How does a helical minibinder get a grip on a surface where aromatic rings, hydroxyls and charges sit side by side? That is the problem posed by the strands and loops of our target, a DUF736 family protein.

Here is the target: MATIGTFTSTESGFTGSIRTLALNVKARIVRVETPSDKGPHFRIYAGSVELGAAWQKRSSESDRDYLSVKLDDPSFPAPIYATLAEVDGEEGLQLIWSRPNRD

And here is the starting binder: SEAEKARLLAEAKEIAAKFKALKKFIKENGPEDSKLRLVAIHLQTLIDFLEDYIENPDELSEAIVEDFRAEYEYLARVVARRMQ

The predicted pose of the binder on its target:
């Protein structure tokens, strides 16, 4: 489990950064005005490049809202699945990821 | 082929059940641990995306199933080490 980004809320969504070995960008998570029933609630951008999408979820078990995030780009070997959530002891929202160790 | 899609779908459903069981195990055995709570939240993200593939099985591939299986195996090890 690793934090690969940090974000703060804005009126239009969230703003922050994503930092991995391959991805070191400022990013904006932007609310979709009229999302379809199954479509994303947010789209994620680095500059003009769309990196992915997010869905707002509520966990009855954790009693908190979170975003389920999918990042996908032709340069990625596989999609990145991450969670944007509050973490105790950390300011703002943390983008949490668990890529398997592939030896 | 239709047989390959059926197999991938069955494997995806098995992996989703494993994610759900691991999340339930965390809730029953370590709900106060902050790292395990983060694992449980992230497990729900993986469940949600895998269930979307289960509902749209034409999008499943061997690579996708293997990626989710590897996620489960990794997170199961994280939980096991934390609960030692």

Every structure and outcome here is computed, not measured. Each variant makes replacements in the best binder so far, which we call the reference.

We begin with glutamate 71 to serine, in helix 3, and the predicted direction for binding is upward. Serine keeps the hydrogen bond to the target's Ser98 but gives up contact with Pro100. The binder's His42 gains a bond to that Ser98's backbone, perhaps because the shorter side chain leaves room. This becomes the reference.

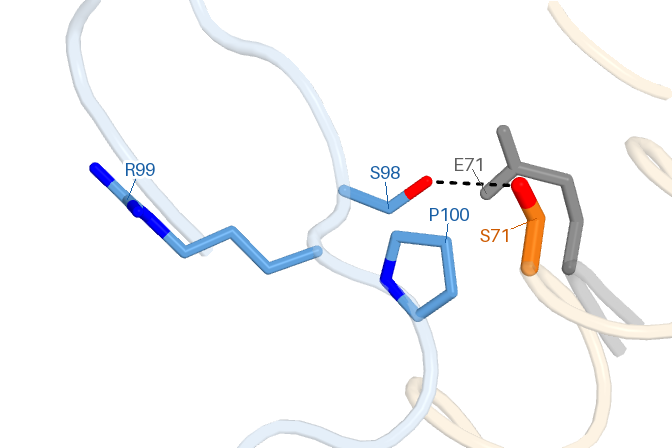
Glutamate 71 to serine, with the old side chain gray, the new one orange, and target Ser98, Arg99 and Pro100 blue. Dashes in these pictures mark polar contacts in a single prediction; a bond that most other predictions lack is treated as absent in the text.

Phenylalanine 49 to isoleucine, tyrosine 53 to phenylalanine and glutamate 73 to threonine are together expected to weaken the complex greatly. In the reference, the phenylalanine lies across the target's Trp55, Ser68, Val69, Lys70 and Tyr81, and the tyrosine hydrogen-bonds to Tyr81. Losing that ring and hydroxyl may be responsible, but the variant has no reliable modelled arrangement to inspect.

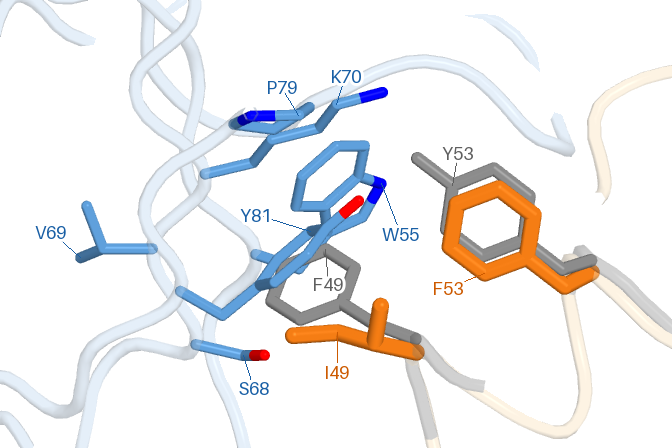
Phenylalanine 49 to isoleucine and tyrosine 53 to phenylalanine, near target Trp55, Lys70 and Tyr81.

With histidine 42 to methionine, leucine 46 to threonine and glutamate 55 to tyrosine, all in helix 2, predicted binding comes out much weaker. Methionine still nestles against the target but loses histidine's hydrogen bonds to Thr83 and the Ser98 backbone. That is a plausible cause, since the other two positions hardly reach the target.

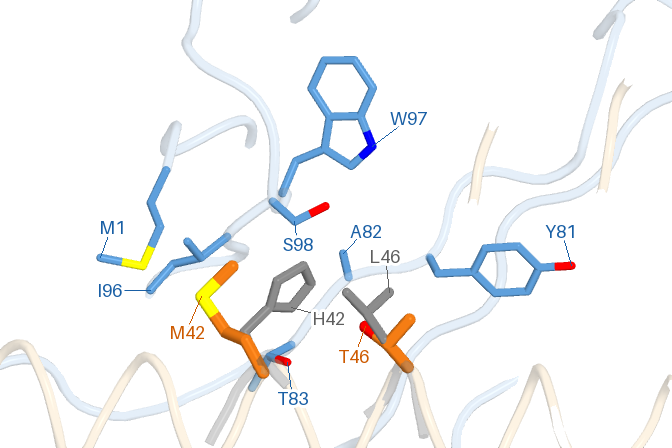
Histidine 42 to methionine and leucine 46 to threonine, near target Thr83 and Ser98.

For leucine 38 to methionine, phenylalanine 68 to glutamine and tyrosine 74 to isoleucine, predicted binding moves in neither direction. Methionine covers leucine's hydrophobic patch, glutamine still meets the target's Tyr81, and isoleucine stays against its Ser98 to Pro100 loop, though a backbone bond to Met1 goes. Preserved packing may explain the tie, and the reference stays.

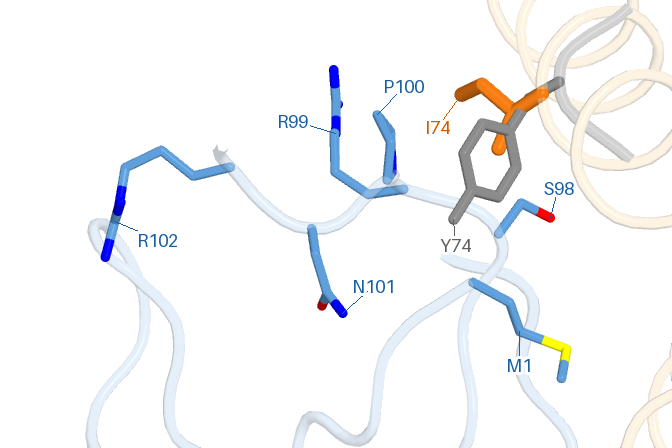
Tyrosine 74 to isoleucine, near target Met1, Ser98 and Pro100.

Lysine 23 to glutamate, aspartate 48 to glutamate, leucine 75 to phenylalanine and arginine 77 to asparagine are expected to weaken the complex sharply. Positions 23 and 48 lose their salt bridges to the target's Glu61 and Lys57, although 48 now bonds to Tyr66 and Ser68. Hydrogen bonds to target Ser98 also disappear, possibly crowded out by the phenylalanine.

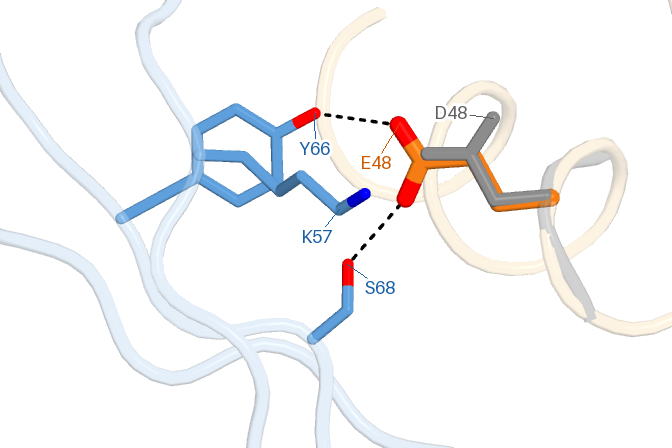
Aspartate 48 to glutamate, near target Lys57, Tyr66 and Ser68.

With phenylalanine 49 to glutamine, aspartate 67 to glutamate, alanine 70 to phenylalanine and arginine 77 to asparagine, modelled binding comes out far weaker. Glutamine bonds to the target's Ser68 but leaves Trp55, Val69 and Lys70, while the binder's Thr45 loses its own bond to that serine. An amide seems a poor substitute for a broad ring.

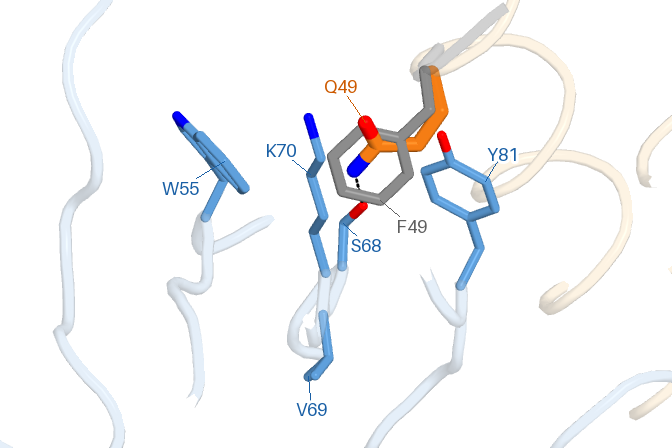
Phenylalanine 49 to glutamine, near target Trp55, Ser68 and Tyr81.

For alanine 70 to glutamate alone, the prediction shows no real shift. Alanine rests on the target's Pro100, whereas glutamate finds no lasting partner, suggesting that this small contact is dispensable. We keep the reference.

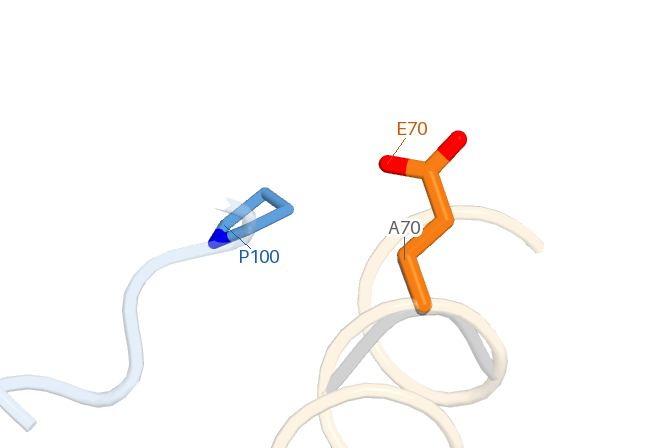
Alanine 70 to glutamate, near target Pro100.

Leucine 38 to serine, alanine 63 to leucine and leucine 75 to glutamine are expected to weaken the complex severely. Serine scarcely reaches the target's Met1, Val87 and Ile96, which leucine covers from helix 2. Glutamine bonds to target Ser98 but leaves Met1, and other bonds to Ser98 vanish. Uncovering hydrophobic surface probably contributes.

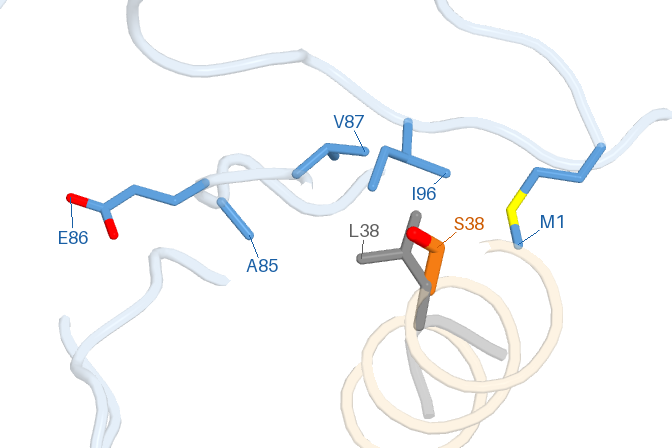
Leucine 38 to serine, near target Met1, Val87 and Ile96.

With isoleucine 64 to phenylalanine, alanine 70 to aspartate, leucine 75 to valine and arginine 77 to isoleucine, computed binding comes out weaker. Phenylalanine reaches the target's Tyr81 and aspartate pairs with its Arg102. Those gains apparently cannot offset the losses, as valine only grazes target Met1 and Ser98 and the binder's Ser71 loses its hydrogen bond.

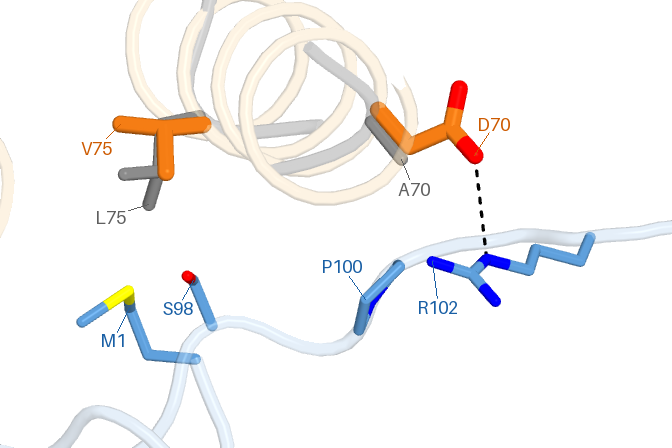
Alanine 70 to aspartate and leucine 75 to valine, near target Met1, Ser98 and Arg102.

For lysine 23 to proline, alanine 70 to histidine and tyrosine 74 to histidine, the predicted direction is downward. Both histidines meet the target's Asn101, but tyrosine's bond to the Met1 backbone and its packing along the loop are gone. Proline forfeits the salt bridge to target Glu61 and may distort helix 1.

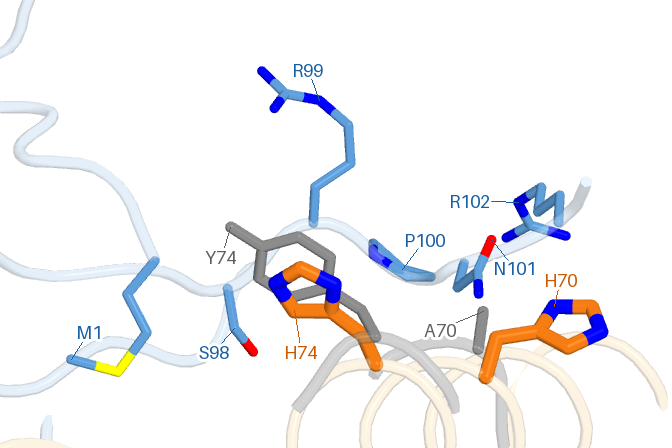
Tyrosine 74 to histidine and alanine 70 to histidine, near target Met1, Pro100 and Asn101.

Lysine 23 to arginine, leucine 38 to alanine and serine 71 to asparagine are expected to weaken the complex greatly. Arginine keeps the bridge to the target's Glu61, and asparagine the bond to its Ser98. Suspicion therefore falls on alanine, too short to cover target Met1, Val87 and Ile96, though this variant does not isolate it.

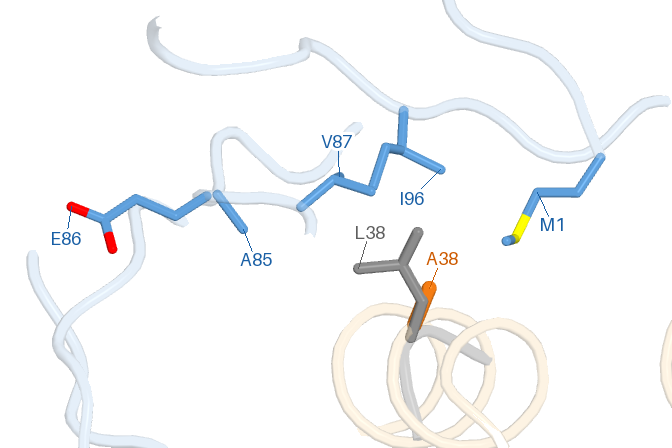
Leucine 38 to alanine, near target Met1, Val87 and Ile96.

With lysine 23 to arginine, phenylalanine 49 to asparagine, alanine 70 to methionine and arginine 81 to asparagine, predicted binding comes out weaker. Of the ring's target partners, position 49 retains only Tyr81, while methionine trades Pro100 for Arg102. Again, a polar group at 49 appears to leave the strands poorly covered.

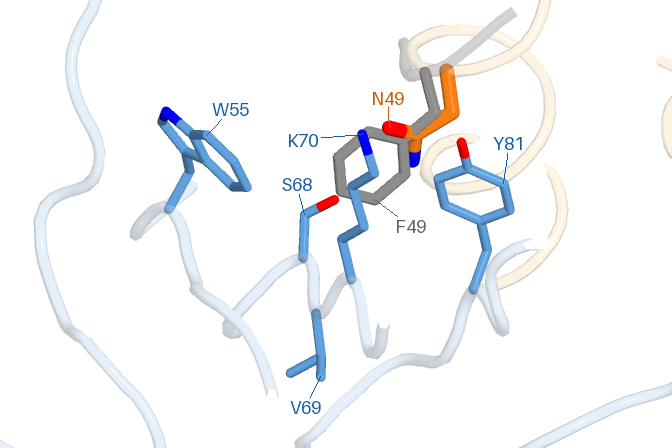
Phenylalanine 49 to asparagine, near target Trp55, Ser68 and Tyr81.

For glutamate 4 to arginine, phenylalanine 19 to leucine, alanine 70 to glutamate and tyrosine 74 to glutamate, the predicted direction is upward. The binder's Glu70 now forms a salt bridge with target Arg102, and its Glu74 sheds tyrosine's packing but keeps the bond to the target's Met1 backbone. The two helix 1 positions make no lasting target contact. Negative charge may suit this arginine-bearing loop, but Glu70 alone is neutral in effect, so credit belongs to the set. All four enter the reference.

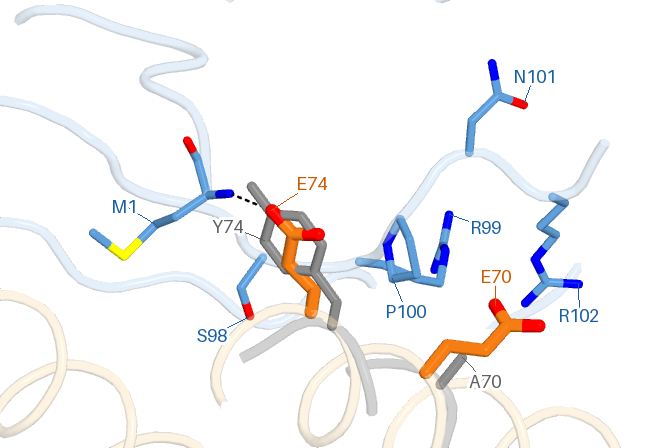
Tyrosine 74 to glutamate and alanine 70 to glutamate, near target Met1, Arg99 and Arg102.

Leucine 38 to threonine, aspartate 67 to glutamate, phenylalanine 68 to arginine and arginine 77 to leucine are expected to weaken the complex. The new arginine still lies against the target's Tyr81, but threonine merely brushes the hydrophobic patch, and position 67 loses its bridge to target Arg102. Either loss could matter.

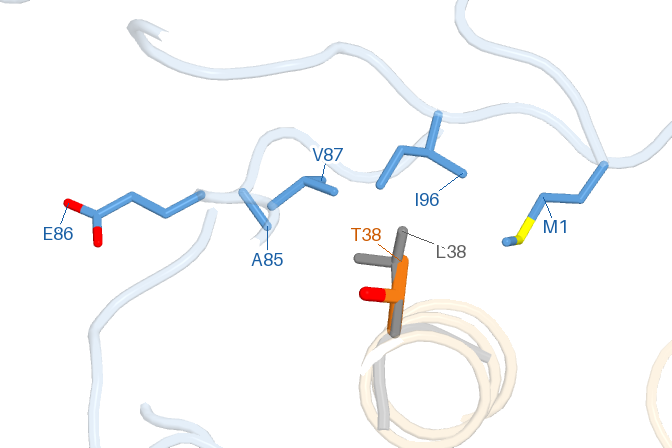
Leucine 38 to threonine, near target Met1, Val87 and Ile96.

With glutamate 2 to proline, lysine 35 to phenylalanine and aspartate 67 to threonine, modelled binding comes out stronger. Phenylalanine, in helix 2, settles on the target's Met1, which lysine hardly reaches. Threonine exchanges the bridge to target Arg102 for contact with Tyr81, and proline has no steady target partner. Added packing is a reasonable explanation, and all three carry forward.

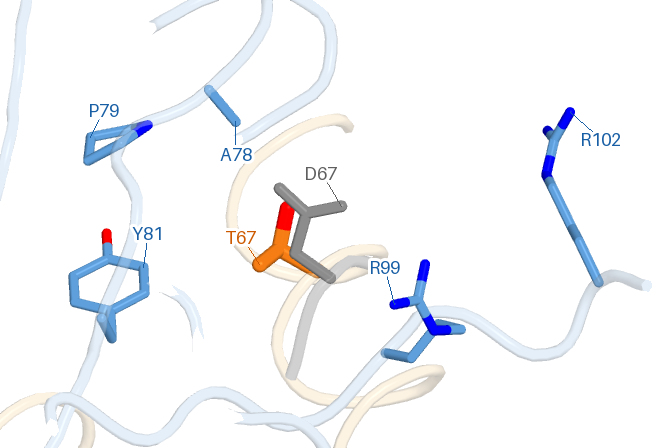
Aspartate 67 to threonine, near target Tyr81 and Arg102.

For glutamine 44 to lysine, aspartate 48 to isoleucine and arginine 77 to lysine, predicted binding heads downward. Isoleucine touches the target's Lys57 but cannot pair with its charge as aspartate does, a likely cost. Position 77 also lets go of target Asn101, while 44 still just skims Tyr66.

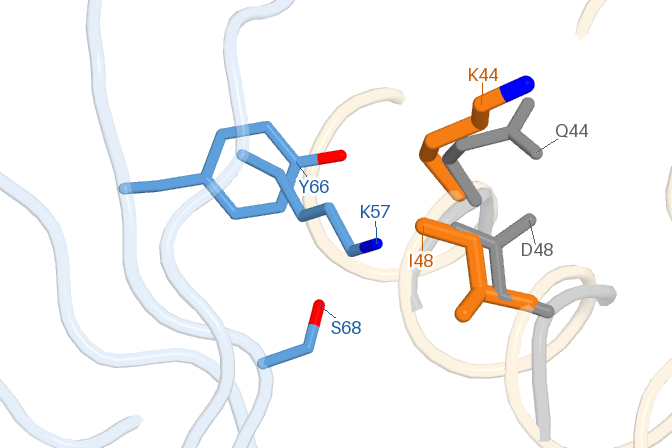
Aspartate 48 to isoleucine and glutamine 44 to lysine, near target Lys57 and Tyr66.

Phenylalanine 68 to proline is expected to weaken the complex drastically. Contact with the target's Tyr81 disappears here, and contacts with its Met1 and Ser98 go elsewhere. Since an earlier variant tolerates glutamine at 68, disruption of helix 3 seems a likelier cause than loss of the ring alone.

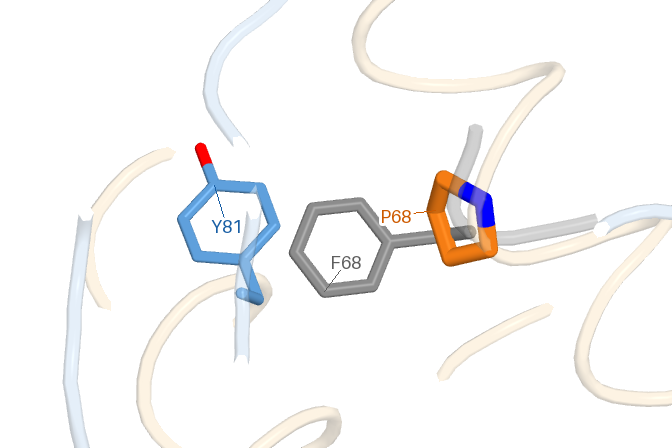
Phenylalanine 68 to proline, near target Tyr81.

With lysine 23 to arginine alone, predicted binding comes out about equal to the reference. Arginine forms a salt bridge with the target's Glu61, which lysine by now only grazes. Competition from water may make that pairing worth little, and the replacement is not kept.

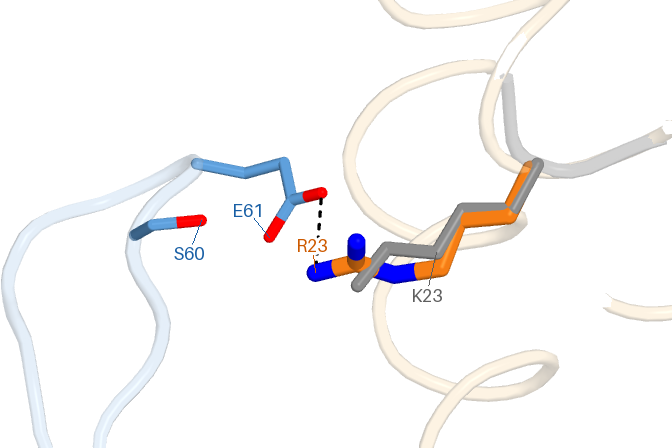
Lysine 23 to arginine, near target Ser60 and Glu61.

The best binder overall thus carries Pro2, Arg4, Leu19, Phe35, Thr67, Glu70, Ser71 and Glu74. It is predicted to bind far better than the start, with a confidently modelled interface.

Here is its sequence: SPARKARLLAEAKEIAAKLKALKKFIKENGPEDSFLRLVAIHLQTLIDFLEDYIENPDELSEAIVETFRESYEELARVVARRMQ

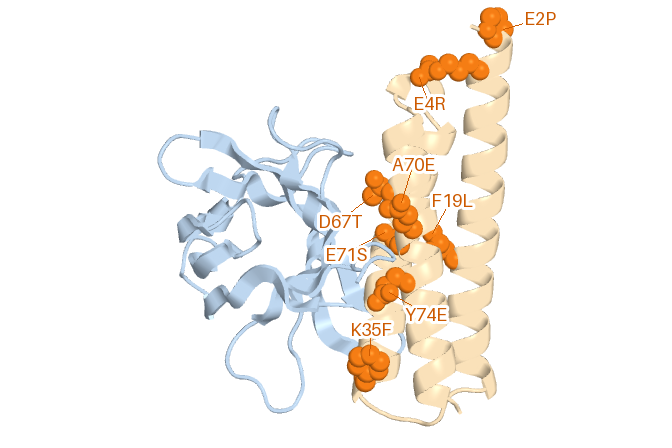
The whole final complex, target pale blue and binder pale orange, with side chains that differ from the start as orange spheres.

So what does this target want? On binder helix 2, the predictions favor phenylalanine at 49 across the strands, leucine or methionine at 38 over the hydrophobic patch, and histidine at 42 bonding to target Thr83 and Ser98. Around these, the binder's Thr45 and Tyr53 supply hydrogen bonds, its Asp48 pairs with target Lys57, and its Phe35 covers target Met1.

On helix 3, they favor serine at 71 and leucine at 75 beside target Ser98, with threonine at 67 and glutamates at 70 and 74. Most of these preferences are inferred from grouped replacements. The predictions argue against small or polar side chains at 38, losing the ring at 49, and proline at 68, and they suggest that an extra salt bridge need not improve binding.